The starting design is a 75-residue helical minibinder against ribosome-binding factor A from Verrucomicrobiota.

Target sequence: MTTRAIRVSEVIRRELSWCFQREVELEGLVLTISAVETSADLKEASIFVSLFDASIPEENLLMILNRHRNEWQKWIGKRLQSKFTPRLTFKIDNSLDRGDRVLRLIEELDKETNTDS

Starting design: SESMLEKIMEKLSKYLSKNRQKILRKIVDYAVKHAKNSKEKDIYYKFLANVVLAAKQGDNKQIDKYLKAKEKLIQ

A model of the two together, with the target as the first chain:
Amino acid sequence: MTTRAIRVSEVIRRELSWCFQREVELEGLVLTISAVETSADLKEASIFVSLFDASIPEENLLMILNRHRNEWQKWIGKRLQSKFTPRLTFKIDNSLDRGDRVLRLIEELDKETNTDS
Amino acid sequence: SESMLEKIMEKLSKYLSKNRQKILRKIVDYAVKHAKNSKEKDIYYKFLANVVLAAKQGDNKQIDKYLKAKEKLIQ
């Protein structure tokens, strides 16, 4: 991802986490955003989510998230200092139960603490 | 010949306080001994992934929540 796409992804992740915490339909769910991938042209963002436990079916989670997509896009658009609001696409992250995926997440954390400072 | 769980613990530990490292070690040692199939191991991988993601966000309260919840289950 480009530097601009990375910064937009960070804003989206922060703002969506806040929106998730306030959403009544998500109350009682332990929902995690594992990644936000924003396209280089800033027109699209893929939001990868995972439930900490299997409290509801994945398709039900996606239905809830998609029901609020337009509202959350407006909220995020007000928080971005850019002319564009990316279109949000919610995806289930089924990879968090794999050791190789966990090692990759740690690699990302290593990069953030060692090279960005 | 280190297990994948132990490898993850070792790499994750440098982002945790000493007290959190002790709790994590208890959980991982238990998992290495007692997780008998891939489905049981997958539960521990998902737990570790969530700790990593909380560390990435700087959310120490969430780290403690995950550690305490899993520590209770192994007692």
């Amino acid at each position: 991802m480009t530097t601009r796409a990375i910064r937009v992804s960070e804003v989206i992740r922060r703002e969506l986490s806040w929106c998730f915490q306030r959403e009544v339909e998500l109350e009682g769910l332990v929902l995690t955003i594992s990644a936000v991938e924003t396209s280089a042209d800033l027109k699209e963002a893929s939001i990868f989510v995972s439930l900490f436990d299997a409290s509801i079916p994945e398709e039900n989670l996606l239905m809830i998230l998609n029901r609020h997509r337009n509202e959350w896009q407006k909220w995020i658009g007000k928080r971005l200092q850019s002319k564009f609001t990316p279109r949000l696409t919610f995806k289930i992250d089924n990879s968090l139960d794999r050791g190789d995926r966990v090692l990759r997440l740690i690699e990302e954390l290593d990069k953030e603490t060692n090279t960005d400072s | 010949s280190e297990s994948m769980l132990e490898k993850i613990m070792e790499k994750l530990s440098k982002y945790l306080s000493k007290n959190r490292q002790k709790i994590l070690r208890k959980i991982v040692d238990y998992a290495v001994k007692h997780a008998k199939n891939s489905k049981e191991k997958d539960i521990y991988y998902k737990f570790l992934a969530n700790v990593v993601l909380a560390a990435k966000q700087g959310d120490n309260k969430q780290i403690d929540k995950y550690l305490k919840a899993k520590e209770k289950l192994i007692q």

The binder's first helix lays Met4, Ile8, Lys11 and Tyr15 along the target helix running from Gly99 to Thr113. Its third helix, from Asp42 to Lys56, meets that same helix, the loop at Leu96 to Arg98, and a neighboring surface that includes the target's Thr32 and Phe52. Tyr66, on the binder's fourth helix, rests against the target's Val30 and Phe52. All structures and binding changes here are computed, not measured in the lab.

## Round 1: position 8

With alanine in place of Ile8, the predicted binding verdict is unfavorable. The isoleucine sits against Gly99, Val102 and Leu103 on the target helix, and the variant cannot be placed with confidence. A lone methyl group probably leaves this nonpolar patch underfilled.

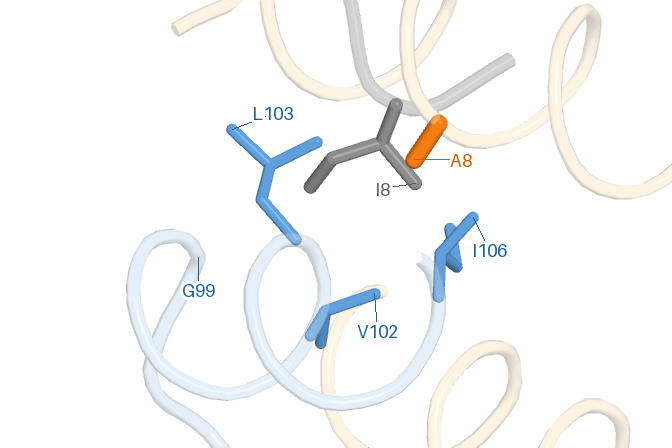
Alanine in place of Ile8 near target Gly99, Val102, Leu103 and Ile106, with the old side chain gray, the new one orange and target residues blue. In every panel, a dashed line is a polar contact in that particular model; the text follows the consensus of the predictions, so the two can differ.

## Round 2: position 66

Histidine in place of Tyr66 brings no predicted gain or loss. The smaller ring keeps the target's Phe52 but no longer reaches Val30, and the binder's Asn50 loses its contacts with target Thr32 and Phe52. These interactions appear dispensable here, and the working design keeps tyrosine.

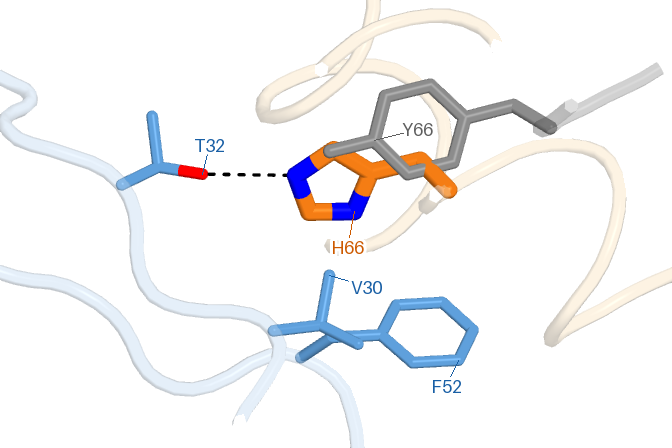
Histidine in place of Tyr66, with target Val30, Thr32 and Phe52.

## Round 3: position 11

Introduced into the binder, phenylalanine in place of Lys11 severely compromises the predicted affinity. Lysine lies across the target's Leu103 and Ile106, whereas the variant has no reliable binding arrangement. Even beside nonpolar residues, a rigid ring may be a poor substitute for a flexible chain with a charged tip.

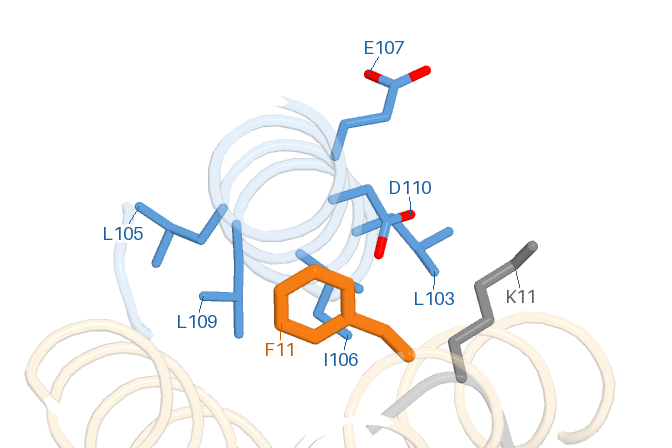
Phenylalanine in place of Lys11, overlaid on the earlier design's pose, near target Leu103, Ile106 and Asp110.

## Round 4: position 49

With isoleucine in place of Ala49, modelled binding is reduced. The alanine, on the third helix, tucks against the target's Leu96. The variant's position on the target is uncertain, plausibly because a branched side chain needs more room than this spot offers.

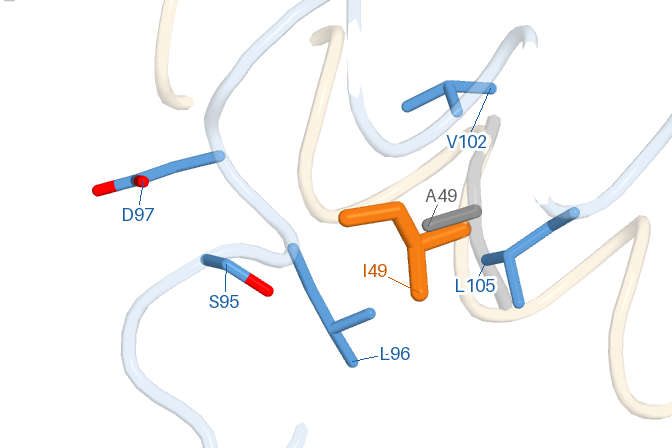
Isoleucine in place of Ala49, overlaid on the earlier design's pose, near target Leu96, Val102 and Leu105.

## Round 5: position 57

With asparagine in place of Gln57, predicted engagement with the target remains steady. Glutamine only grazes the target's Arg13 and Ile33, and the shorter amide still grazes Arg13. The binder's Met4 also slips off target Gly99, at no evident cost. Glutamine stays.

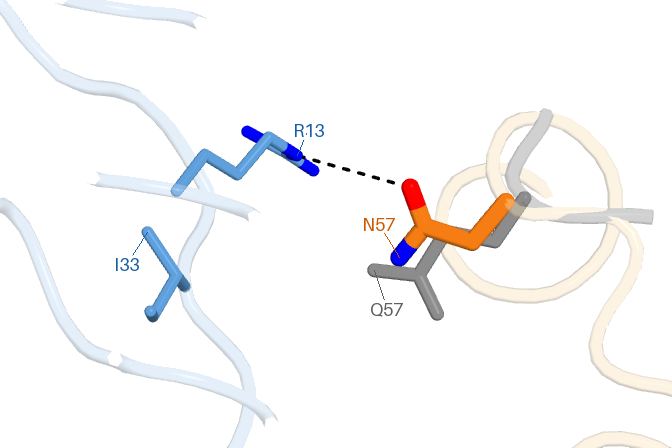
Asparagine in place of Gln57, with target Arg13 and Ile33.

## Round 6: position 12

For histidine in place of Leu12, the computed verdict is strongly unfavorable. Leucine merely brushes the target's Ile106, yet the variant finds no dependable fit. So light a contact does not explain the loss, though a polar ring might disturb how the first helix packs within the binder.

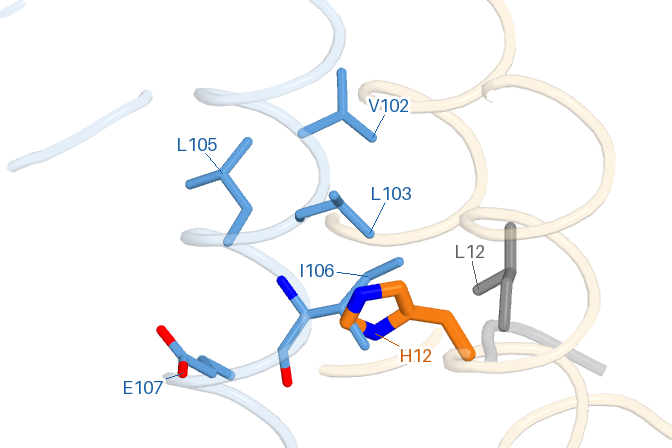
Histidine in place of Leu12, overlaid on the earlier design's pose, near target Val102, Leu103 and Ile106.

## Round 7: position 55

The variant with phenylalanine in place of Ala55 is expected to bind about as well as the working design. The ring turns a glancing contact with the target's Leu109 into real packing, while the binder's Tyr15 trades a hydrogen bond to target Thr113 for one to the backbone of Asp110. Added contact need not bring a benefit, and alanine stays.

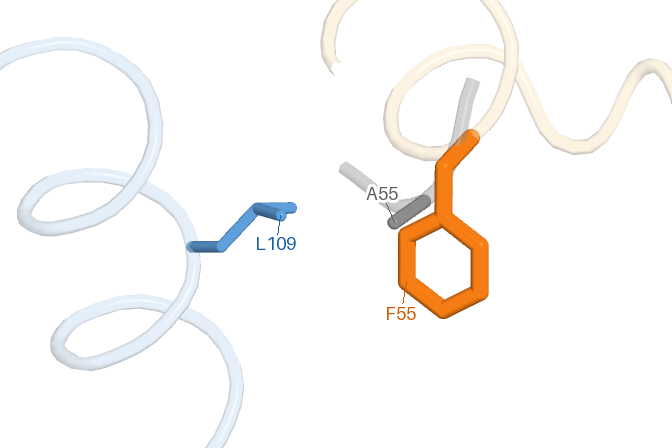
Phenylalanine in place of Ala55, with target Leu109.

## Round 8: position 53

Introducing glutamate in place of Leu53 compromises the predicted affinity. Leucine bridges the target's Thr32, Ser34 and Leu105, and the variant cannot be positioned reliably. A carboxylate in this sheltered spot would probably give up water without finding a positive partner.

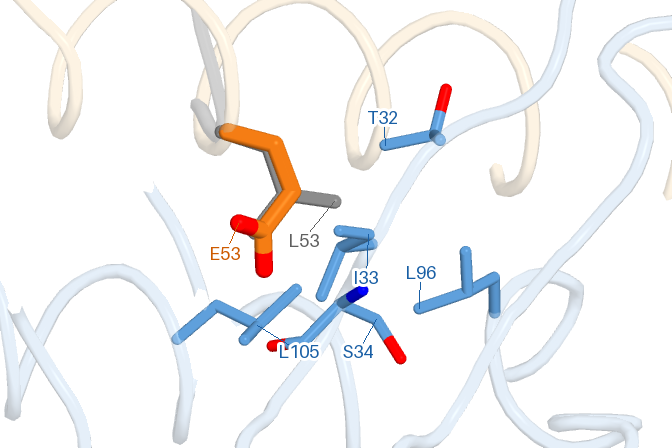
Glutamate in place of Leu53, overlaid on the earlier design's pose, near target Thr32, Ser34 and Leu105.

## Round 9: position 48

With threonine in place of Leu48, modelled binding is essentially unaltered. Either side chain just skims the target's Val102, which may be why a smaller, more polar one is tolerated. The binder's Tyr15 gains a hydrogen bond to the backbone of target Asp110, but the change is not kept.

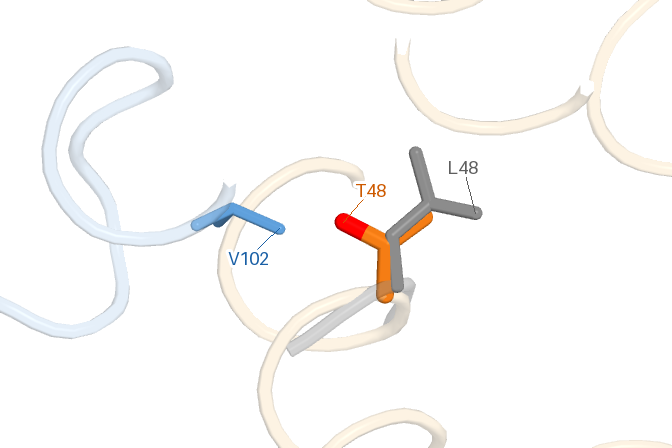
Threonine in place of Leu48, with target Val102.

## Round 10: position 11

With valine in place of Lys11, predicted engagement fades sharply. Lysine's packing on the target's Leu103 and Ile106 gives way to an uncertain placement. Valine is short and less suited to helices. Taken with phenylalanine, it suggests that this position needs reach and flexibility, and perhaps charge, more than hydrophobicity.

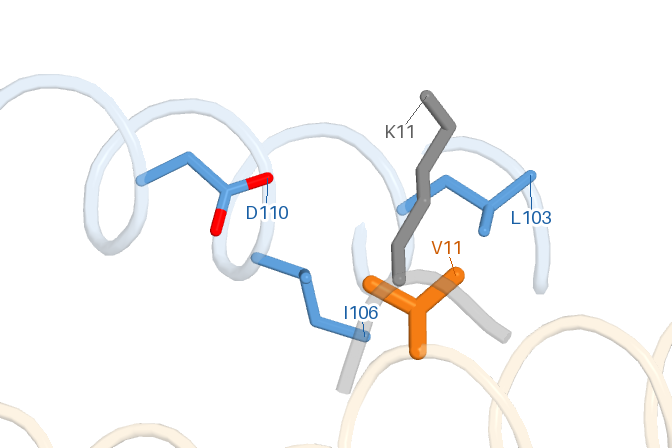
Valine in place of Lys11, with target Leu103, Ile106 and Asp110.

## Round 11: position 49

For serine in place of Ala49, the predicted verdict is favorable. Serine keeps the packing on the target's Leu96 and adds a hydrogen bond to that residue's backbone. The binder's Tyr45 now reaches target Val102 and its Leu53 reaches Leu96, while its Ile8 leaves Gly99. A hydroxyl seems small enough to fit where isoleucine did not, and it finds a polar partner. Ser49 joins the working design.

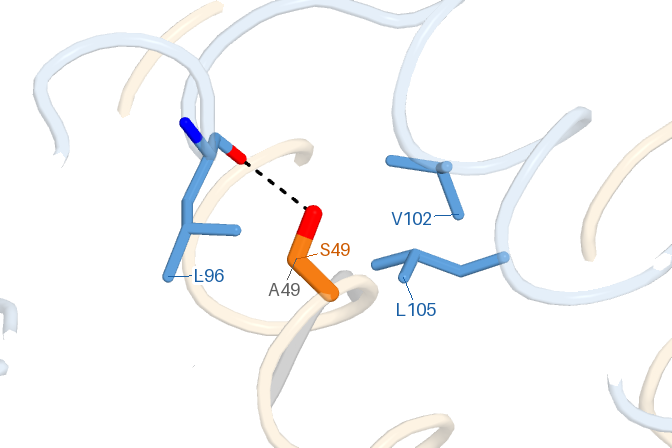
Serine in place of Ala49, with target Leu96, Val102 and Leu105.

## Round 12: position 56

The variant with arginine in place of Lys56 is a drop, predicted to bind far worse. Both side chains form salt bridges with the target's Glu108 and Glu112 and lean on Leu109, and arginine adds packing against Glu112. These contacts do not account for the loss.

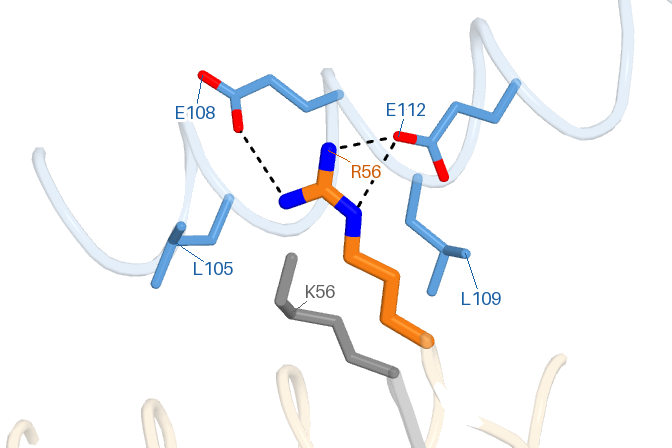
Arginine in place of Lys56, with target Glu108, Leu109 and Glu112.

## Round 13: positions 11 and 49

Introduced together, arginine in place of Lys11 and alanine in place of Ser49 compromise the predicted affinity. Arginine keeps the target's Ile106 and forms a salt bridge with Asp110, but lets go of Leu103. Alanine removes the hydrogen bond to target Leu96, and the binder's Tyr45 loses Val102. Undoing round 11 could be enough to explain the result, so arginine's own effect is unclear.

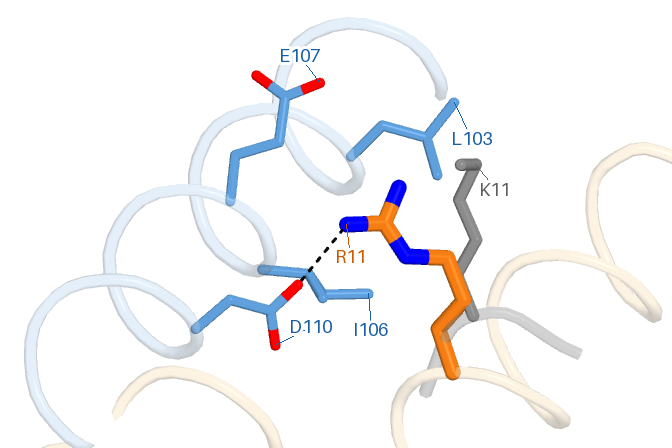
Arginine in place of Lys11, with target Leu103, Ile106, Glu107 and Asp110.

## Round 14: position 57

With aspartate in place of Gln57, modelled binding is greatly reduced. Glutamine lightly touches the target's Arg13, Ser17 and Ile33, and the variant has no trustworthy placement. The similarly sized asparagine was tolerated earlier, which points to the negative charge as the likely problem, despite the target arginine nearby.

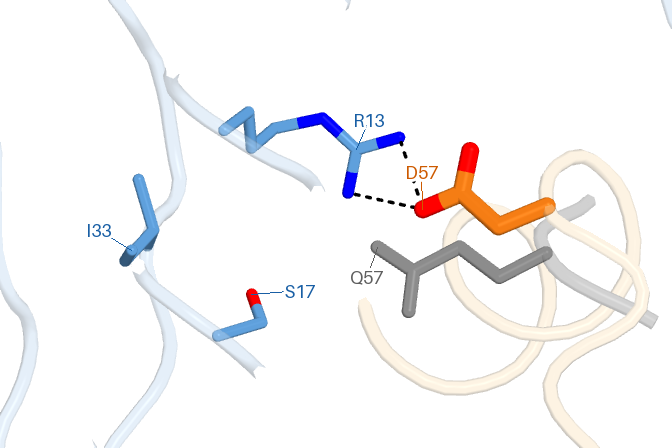
Aspartate in place of Gln57, with target Arg13, Ser17 and Ile33.

## Round 15: positions 49 and 69

With alanine in place of Ser49 and glutamate in place of Ala69, predicted engagement fades markedly. The hydrogen bond to the target's Leu96 disappears, as does the packing of binder Leu53 on that residue. Position 69, on the fourth helix, has no lasting target contact in either form. Losing the serine probably contributes, but the contacts leave the size of the drop unexplained.

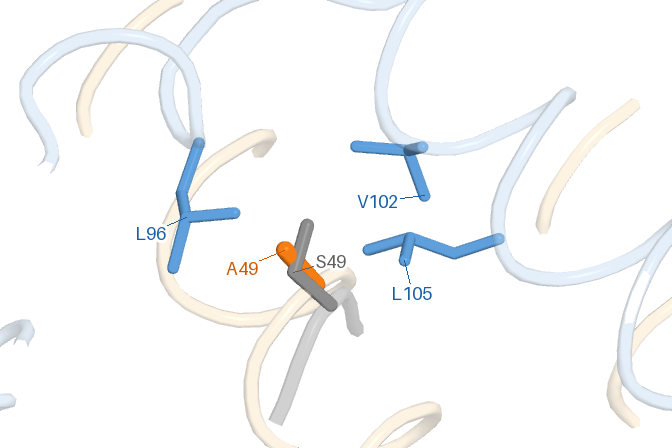
Alanine in place of Ser49, with target Leu96, Val102 and Leu105.

## Round 16: positions 42 and 47

For alanine in place of Asp42 together with leucine in place of Phe47, the computed verdict is favorable. Alanine still rests on the target's Asp97 but no longer sets one negative charge beside another. Leucine packs against the target's Phe52, which the phenylalanine hardly reached. Less repulsion and a closer fit are both plausible reasons, and this round cannot separate them. Both changes are carried forward.

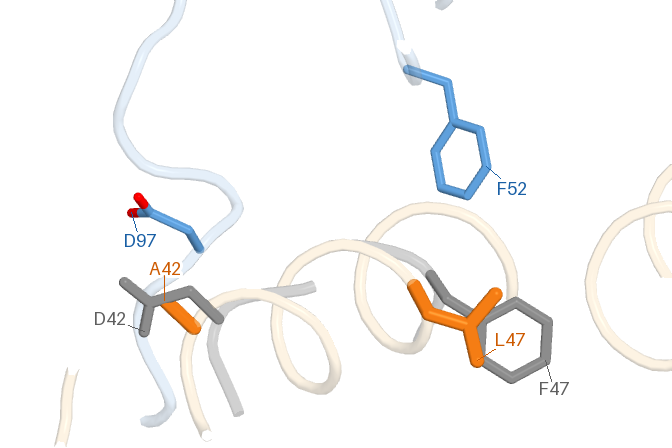
Alanine in place of Asp42 and leucine in place of Phe47, with target Phe52 and Asp97.

## Round 17: position 56

The variant with arginine in place of Lys56 is a keeper, predicted to bind better. It preserves the salt bridges to the target's Glu108 and Glu112 and the packing on Leu109 and Glu112, and now also lies against target Arg13 despite their like charges. The binder's Lys7 gains contact with target Leu103, while its Tyr66 loses a hydrogen bond to Thr32.

The same change fared far worse in round 12, before Ala42 and Leu47 were present. Its value seems to depend on the surrounding design, and the contacts do not clearly explain the reversal. The working design now carries Arg56.

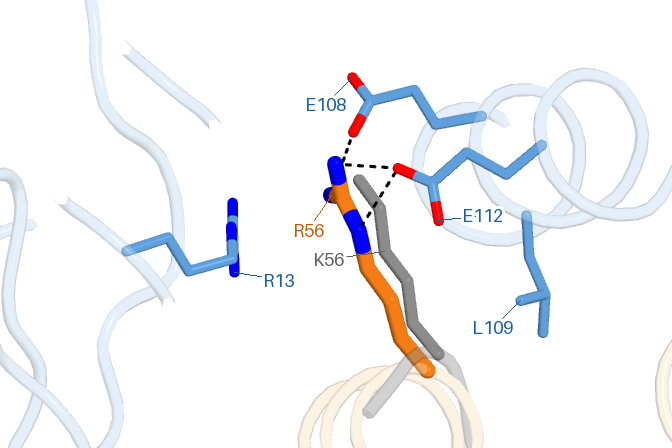
Arginine in place of Lys56, with target Arg13, Glu108, Leu109 and Glu112.

## Round 18: positions 11 and 49

Introducing arginine in place of Lys11 and glycine in place of Ser49 severely compromises the expected affinity. Arginine again exchanges the target's Leu103 for a salt bridge with Asp110. Glycine loses both the hydrogen bond and the firm packing at target Leu96, and it may loosen the helix. Among other shifts, the binder's Lys46 loses a hydrogen bond to the backbone of target Phe52 and its Tyr45 leaves Val102, although its Ile8 gains contacts. Neither change can be blamed alone.

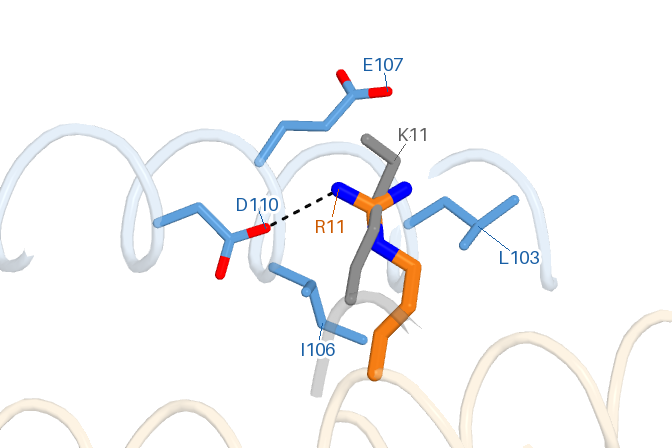
Arginine in place of Lys11, with target Leu103, Ile106, Glu107 and Asp110.

## Round 19: position 50

With phenylalanine in place of Asn50, modelled binding is enhanced. Asparagine hydrogen bonds to the target's Thr32 and touches Phe52, whereas the ring settles among target Val30, Leu31, Thr32, Ser50, Phe52 and Leu96. Filling this largely nonpolar hollow appears to be worth more than the hydrogen bond, which already looked dispensable in round 2. The binder's Asp59 gains a hydrogen bond to target Gln21, while its Leu48, Leu53 and Tyr66 each give up some packing. Phe50 is kept.

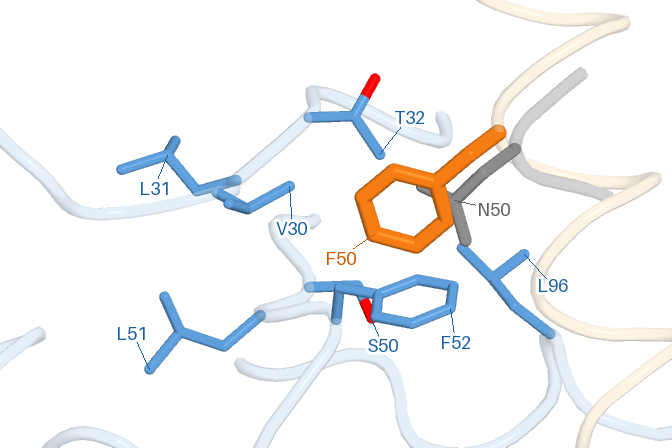
Phenylalanine in place of Asn50, with target Val30, Leu31, Thr32, Ser50, Phe52 and Leu96.

## The final design

The best design carries Ala42, Leu47, Ser49, Phe50 and Arg56, all on the third helix. It is predicted to bind far better than the starting design, with a confidently modelled interface.

Final design: SESMLEKIMEKLSKYLSKNRQKILRKIVDYAVKHAKNSKEKAIYYKLLSFVVLAARQGDNKQIDKYLKAKEKLIQ

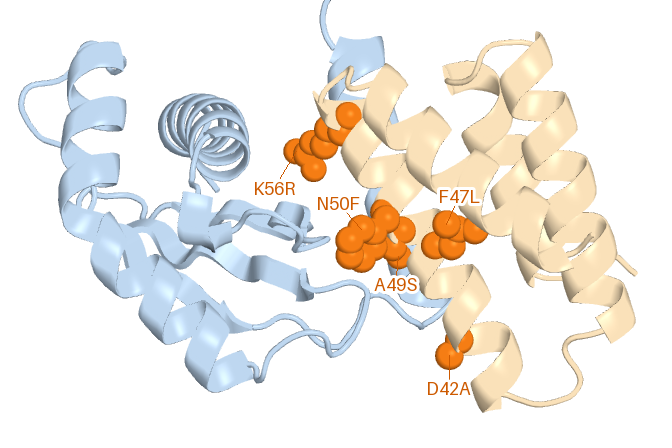
The whole final complex, with the target pale blue, the binder pale orange and the side chains that differ from the start as orange spheres.

## What this target wants

Along the target helix from Gly99 to Thr113, the predictions favor a substantial nonpolar side chain at binder position 8, lysine at 11 and leucine at 12. The binder's Met4, Tyr15, Tyr45, Lys46 and Val52 also contribute contacts to the interface, but were never varied.

On the third helix, they favor a small hydrogen bond donor at 49 for the backbone of target Leu96, an aromatic ring at 50 for the hollow beside target Phe52, and leucine at 53. Alanine at 42, next to target Asp97, and leucine at 47 are supported only as a pair. A positive side chain at 56 meets target Glu108 and Glu112, with arginine preferred only once that pair is present.

The predictions argue against trimming position 8, placing phenylalanine or valine at 11 or histidine at 12, crowding 49 or removing its hydroxyl, and putting a negative charge at 53 or 57. Binder positions 48, 55 and 66 tolerate the changes tried, without predicted benefit.